The target is a bAvd-like domain-containing protein, or possibly one domain of it: MDNLQLRQRIVRSMIRVSERTANMRKPEKFEYRKHMTAAFMDMLELCIEANRARGSRRAELQNKMDTKLDVLRSLVDTAVSPEDRLISPGLHEIWSKELNEIGRMLGGWKKSNE

The starting design is a 70-residue minibinder: DSKMERIFEVFKEYFKEKGVSEEIIEKLEKKKEEIESSNLSEEEKEEAKIDFYFDLGKLYLKVEEEEEKQ

In silico complex, binder last:
């Protein structure tokens, strides 16, 4: 199955996060943007390679994508924390929903391997 | 190899498969090399890498949108 929508969702989410954080001025924002962007790009790299792979190699790459998604979830949760307050609760909800959609698409793709 | 180099190689293969011109790919490769060989501080290099990843993502979306029209 073509994972076009999954790839597009990953990239669109990365771009949106990058645009929303570009003008934040706290020092923590640079490290936050760095980690978010790296995790999105890692997940996209894995997605492209998993699309070319079959069998256990594909499953391995997809599991690594789950790990990157968990990193992104943790980063989004940390950003809304009272200590950091890098994003609003409203933005946290929007990004959490986007990450959950990516997770649902990834889960569906993993089941199709069978 | 560095993370940026590994990621770029995956995107380069993808762009070639989708028919992106060699001129555009070479431009991206030169940008990557400029970042790697720069006299920038480590923090400045990381910022440039983020911008480079953003450029890759935007081209990726443009390529995908062109395919959807066909």
């Amino acid at each position: 199955m073509d994972n076009l929508q999954l790839r597009q969702r990953i990239v669109r989410s990365m771009i949106r996060v990058s645009e929303r954080t570009a003008n934040m001025r706290k020092p923590e924002k640079f490290e936050y943007r760095k980690h978010m962007t790296a995790a999105f790009m890692d997940m996209l790299e894995l997605c492209i390679e998993a699309n070319r792979a079959r069998g256990s190699r594909r499953a391995e790459l997809q599991n690594k994508m789950d790990t990157k998604l968990d990193v992104l979830r943790s980063l989004v949760d940390t950003a809304v924390s009272p200590e950091d307050r890098l994003i609003s609760p409203g933005l946290h909800e929007i990004w959490s929903k986007e990450l959950n959609e990516i997770g649902r698409m990834l889960g569906g793709w993993k089941k199709s391997n069978e | 190899d560095s993370k940026m180099e590994r990621i770029f190689e995956v995107f380069k293969e993808y762009f070639k498969e989708k028919g992106v011109s060699e001129e555009i790919i070479e431009k991206l490769e030169k940008k990557k090399e400029e970042i790697e060989s720069s006299n920038l501080s480590e923090e400045e290099k990381e910022e440039a890498k983020i911008d480079f990843y953003f450029d890759l993502g935007k081209l990726y979306l443009k390529v995908e949108e062109e395919e959807e029209k066909q």

The site lies on the target's helices, where nonpolar residues such as V11, I15, F30, M41, L44 and I48 sit among charged and polar ones. The binder's first helix meets the target between M41 and R52. Its third helix runs from target F30, past T37 and V11, to L4 and Q8. All the structures and outcomes here come from computation, and none from experiment. Each trial modifies the current lead, which at first is the starting design.

Is the variant with R6E in the first helix and G57F in the third predicted to bind more strongly? No, it is predicted to bind more weakly, and both substitutions are dropped. No reliable bound arrangement emerges, so we can reason only from the old contacts. Binder R6 forms a salt bridge with target E45, which a glutamate would probably repel. Binder G57 just grazes target V11, M14 and I15, where a phenyl ring may not fit. Either change could be responsible.

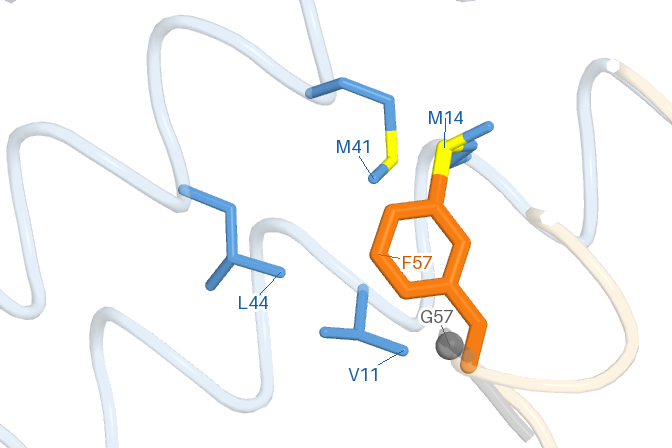
G57F is shown with target V11, M14, M41 and L44, with the old side chain in gray, the new one in orange and the target's residues in blue. Only one of the repeated predictions is pictured each time, with dashes for its possible hydrogen bonds; the text counts only contacts that most of the models share.

Can we make K3Y in the first helix and E47M in the third without losing predicted binding? Yes, binding is expected to improve, and this becomes the current lead. Binder K3 has a salt bridge to target D42, whereas tyrosine rests against D42 and hydrogen-bonds both to it and to the backbone of target A38. Binder E47 touches target F30, while M47 has no stable partner in this model. The tyrosine's fit is a plausible explanation, but the trial cannot separate the two substitutions.

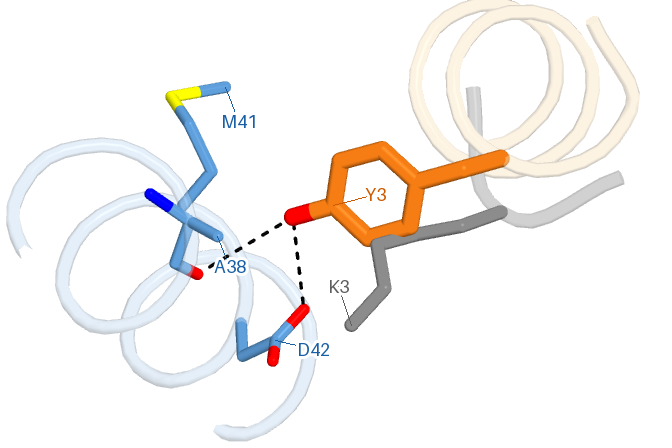
K3Y is shown with target A38, M41 and D42.

Is F54V, in the middle of the third helix, an upgrade? Yes, it is a predicted upgrade, and we carry it forward. The phenylalanine lies against target S18, while valine meets target I15, a natural partner for a branched hydrocarbon. Salt bridges also appear from binder D51 to target R33 and from binder K58 to target E19, although binder I7 loses touch with target E45. The smaller side chain may let the helix settle so that these charges can pair.

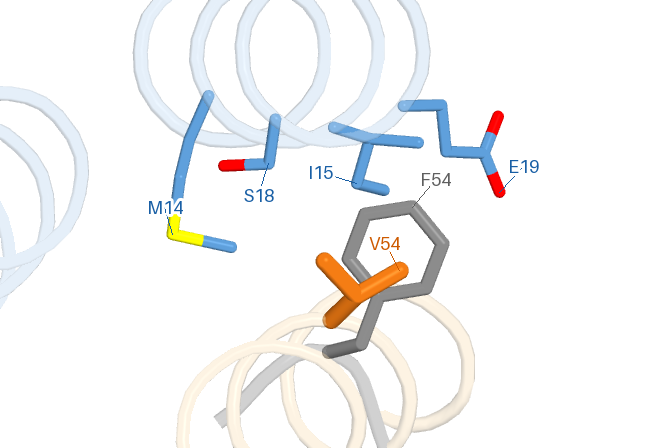
F54V is shown with target M14, I15, S18 and E19.

With E43Q, near the start of the third helix, does the binder become less sticky? No, it is predicted to be about equally sticky, and the current lead stays. Both side chains lean on target F30, which suggests that this contact does not need the negative charge. Binder E46 gains a contact with target K34, to no evident benefit.

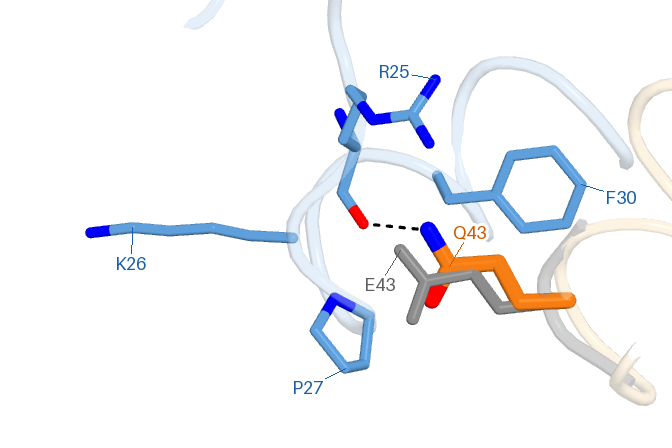
E43Q is shown with target R25, K26, P27 and F30.

What does Y3F, in the first helix, do to binding? Predicted binding is essentially unaltered, so we keep tyrosine. Removing the hydroxyl removes the hydrogen bonds to target A38 and D42, but the phenyl ring nestles against target A38, M41 and D42. Close packing of the ring apparently makes up for those bonds.

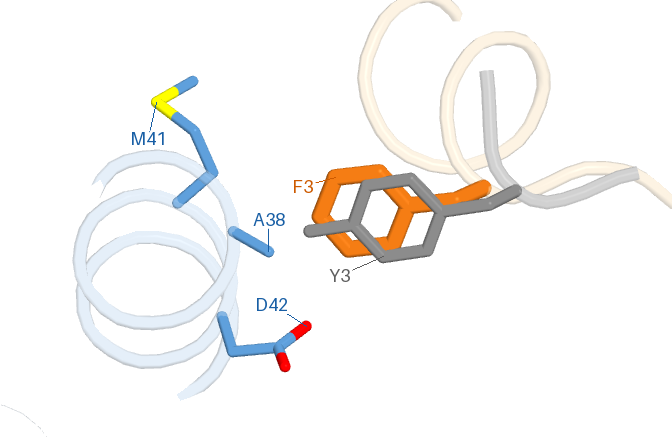
Y3F is shown with target A38, M41 and D42.

Is the variant with I50T, in the third helix, predicted to bind more strongly? No, it appears comparable, and isoleucine stays. Binder I50 touches target R33, K34 and T37. The smaller, more polar threonine keeps R33 and T37, while binder E46 picks up the contact with K34, perhaps offsetting the loss.

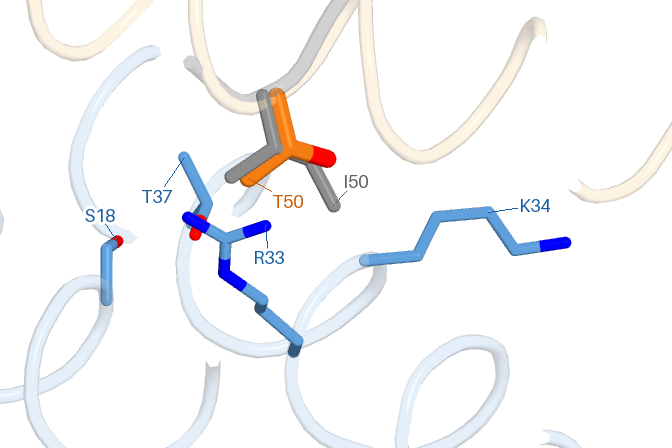
I50T is shown with target S18, R33, K34 and T37.

Can we make M47I and E68Q, toward opposite ends of the third helix, without losing binding? Yes, predicted binding holds steady, though neither is adopted. In the current lead, binder M47 now touches target F30, and isoleucine offers that ring a similarly nonpolar surface. Binder Q68, like the glutamate it replaces, lies against target L4 and hydrogen-bonds to target Q8, a bond that requires no charge.

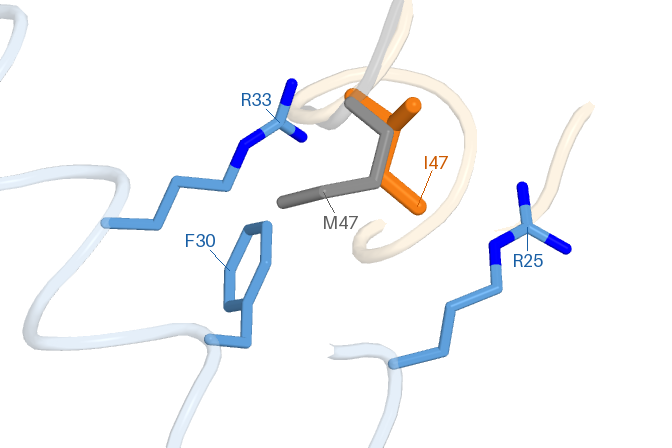
M47I is shown with target R25, F30 and R33.

Is E43R, a charge reversal in the third helix, an upgrade? No, the prediction is more of a sidegrade, and the current lead stands. Arginine rests on target F30 as glutamate does, and binder E46 again reaches target K34. Since negative, neutral and positive residues all fare alike, the ring probably just meets the carbon stretch that they share.

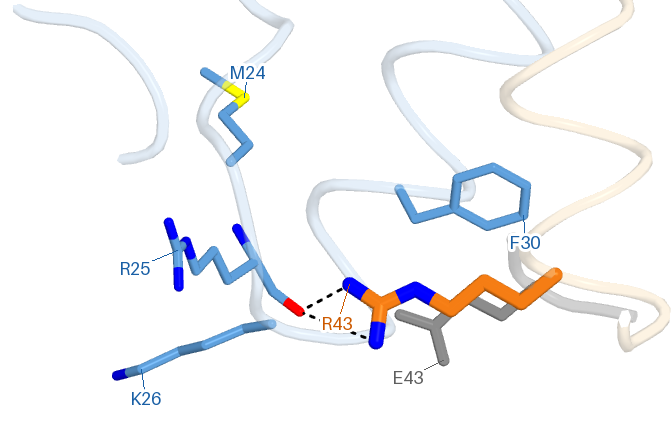
E43R is shown with target M24, R25, K26 and F30.

With V10M, in the first helix, does the binder become less sticky? No, it is predicted to become stickier, and this is now the current lead. Valine at this stage touches only target E45, whereas the longer, flexible methionine also reaches target L44 and I48. Covering that nonpolar patch is the likely benefit. The contact between binder E46 and target K34 appears too, but it has already turned up in trials that bring no gain.

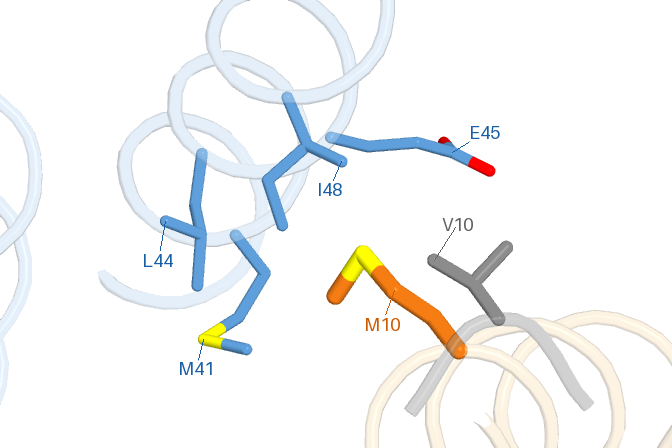
V10M is shown with target M41, L44, E45 and I48.

What is the consequence of combining F11W in the first helix with E46N in the third? Predicted binding is greatly reduced, and both are discarded. Binder W11 keeps the phenylalanine's contacts with target M41 and L44, and binder N46 keeps the glutamate's contact with target K34. However, binder M10 loses target L44. The bulkier tryptophan may crowd its neighbor, but that modest change hardly explains so large a drop, and E46N may contribute.

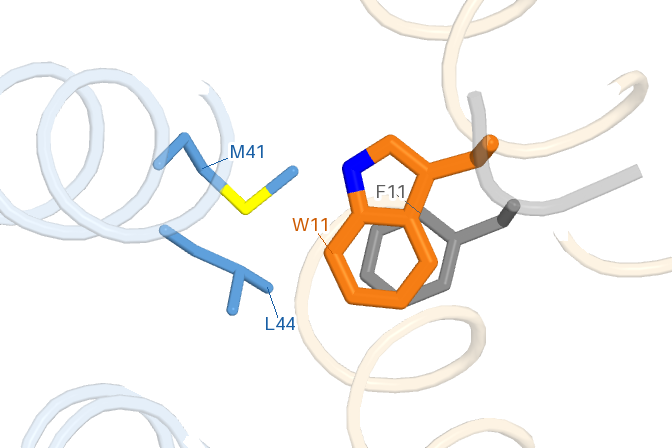
F11W is shown with target M41 and L44.

Is the variant with Y3H, in the first helix, predicted to bind more strongly? No, it looks much the same, and tyrosine remains. Histidine still touches target A38 and hydrogen-bonds to target D42, but lacks the bond to the A38 backbone. Elsewhere, binder E17 gains a salt bridge to target R52, while binder E46 and Y60 gain contacts with target F30 and R7, respectively. Several kinds of ring seem to serve at this position.

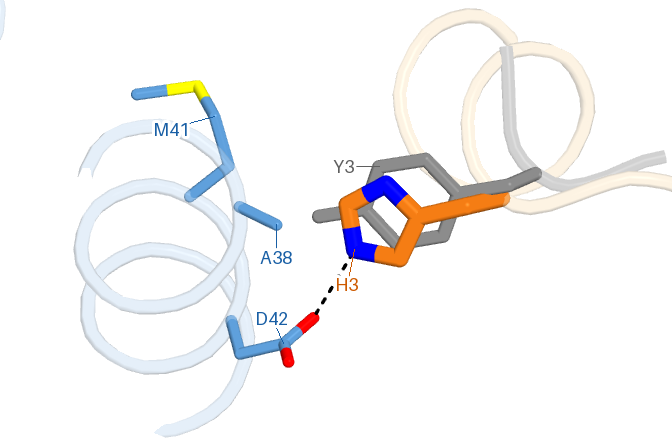
Y3H is shown with target A38, M41 and D42.

Can we make L56Q and E64T, both in the third helix, without losing binding? Yes, binding is predicted to improve, and both enter the current lead. Binder position 56 has no lasting target contact before or after. Binder E64 touches target L4 and forms a salt bridge with target R7. Threonine gives up that bridge, lies against target L4 and Q8, and hydrogen-bonds to Q8. Its methyl and hydroxyl seem suited to this mixed surface, although an indirect effect of L56Q cannot be excluded.

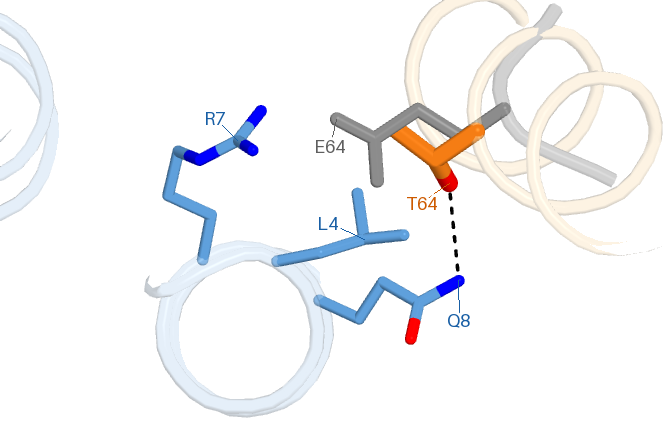
E64T is shown with target L4, R7 and Q8.

Is K16R in the first helix, together with T64V in the third, an upgrade? No, it is a large predicted downgrade, and neither is kept. Neither lysine nor arginine at binder position 16 consistently reaches the target. Valine has nearly the shape of threonine and still touches target L4 and Q8, but it has no hydroxyl to bond with Q8. That missing bond is the likeliest cause, though T64V is not tested alone.

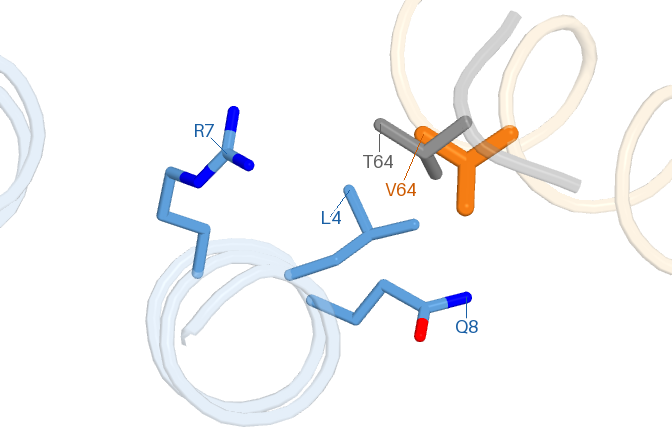
T64V is shown with target L4, R7 and Q8.

With E43F, early in the third helix, does the binder become less sticky? No, its modelled stickiness is about the same, and glutamate stays. Phenylalanine retains the contact with target F30 and adds one with target R25. Even an aromatic partner for F30 brings no clear gain, perhaps because this position lies at the edge of the interface.

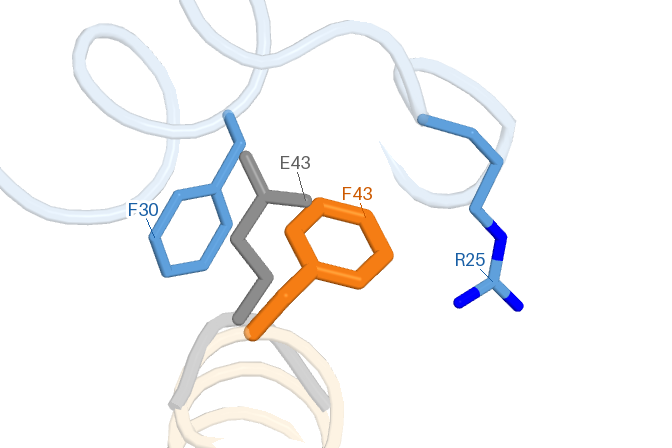
E43F is shown with target R25 and F30.

How does K58Y, in the third helix, affect binding? Computed binding is practically unchanged, so we keep lysine. Binder K58 lies along target I15 and forms a salt bridge with target E19. Tyrosine touches both and hydrogen-bonds to E19. Each offers a nonpolar body and a polar tip, which may be why they are interchangeable here.

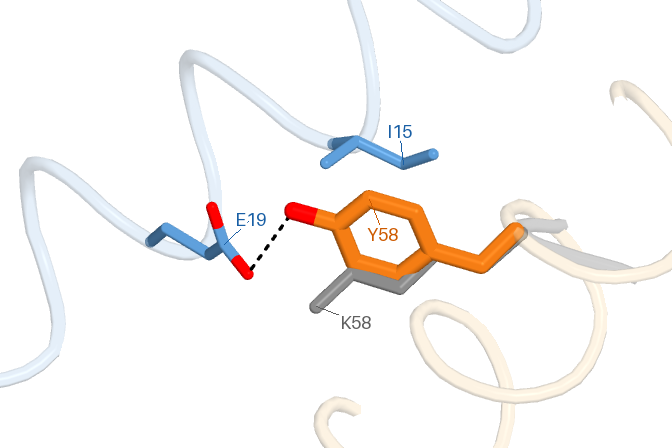
K58Y is shown with target I15 and E19.

Is the variant with E65Q, late in the third helix, predicted to bind more strongly? No, it appears comparable, and it is not carried forward. Binder E65 forms a salt bridge with target R12, whereas glutamine only brushes target Q8 and R12. Binder Y53 also loses its contact with target T37. The contacts do not explain why these losses cost so little.

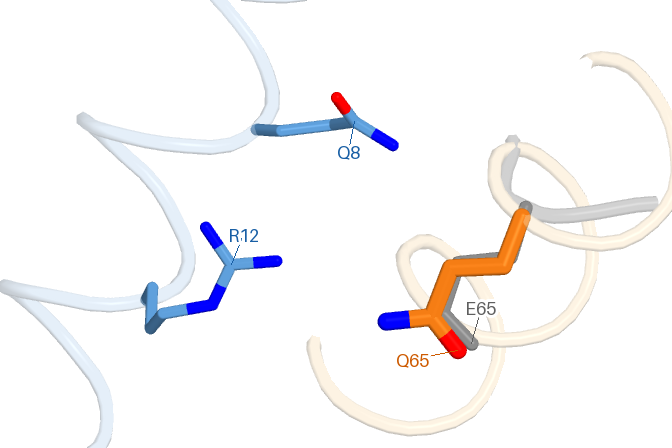
E65Q is shown with target Q8 and R12.

The best design overall carries K3Y, V10M, E47M, F54V, L56Q and E64T. It is predicted to bind far better than the starting design, and its interface is modelled with confidence.

Its sequence is: DSYMERIFEMFKEYFKEKGVSEEIIEKLEKKKEEIESSNLSEEEKEMAKIDFYVDQGKLYLKVTEEEEKQ

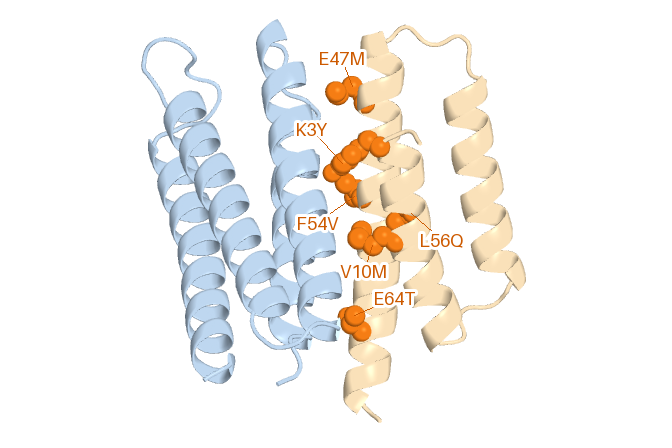
The whole final complex is shown with the target in pale blue, the binder in pale orange and the side chains that differ from the start as orange spheres.

So what does this target want from a binder? On the first helix, the predictions favor nonpolar cover for target M41, L44 and I48, supplied by binder I7, F11 and a long, flexible side chain at position 10. They also favor designs with a ring at binder position 3, beside target A38 and D42, where tyrosine, phenylalanine and histidine do about equally well. Around this patch, binder R6 pairs with target D42 and E45, and binder E13 with target R52.

On the third helix, the predictions favor a small nonpolar residue at position 54 against target I15, with binder D51 and K58 reaching target R33 and E19. Binder I50, Y53, Y60 and L61 supply much of the remaining packing. At position 64, the favored design has threonine, whose hydroxyl bonds to target Q8. Binder position 43 accepts widely varied chemistry, and positions 47, 50, 58, 65 and 68 tolerate the alternatives tried.

The predictions argue against a bulky phenylalanine at binder position 54. They also disfavor R6E with G57F and, strongly, F11W with E46N and K16R with T64V. Because these come in pairs, the lessons are inferences: avoid placing a negative charge opposite target E45, avoid oversized rings where the helices meet closely, and keep a hydrogen-bonding partner for target Q8 at binder position 64.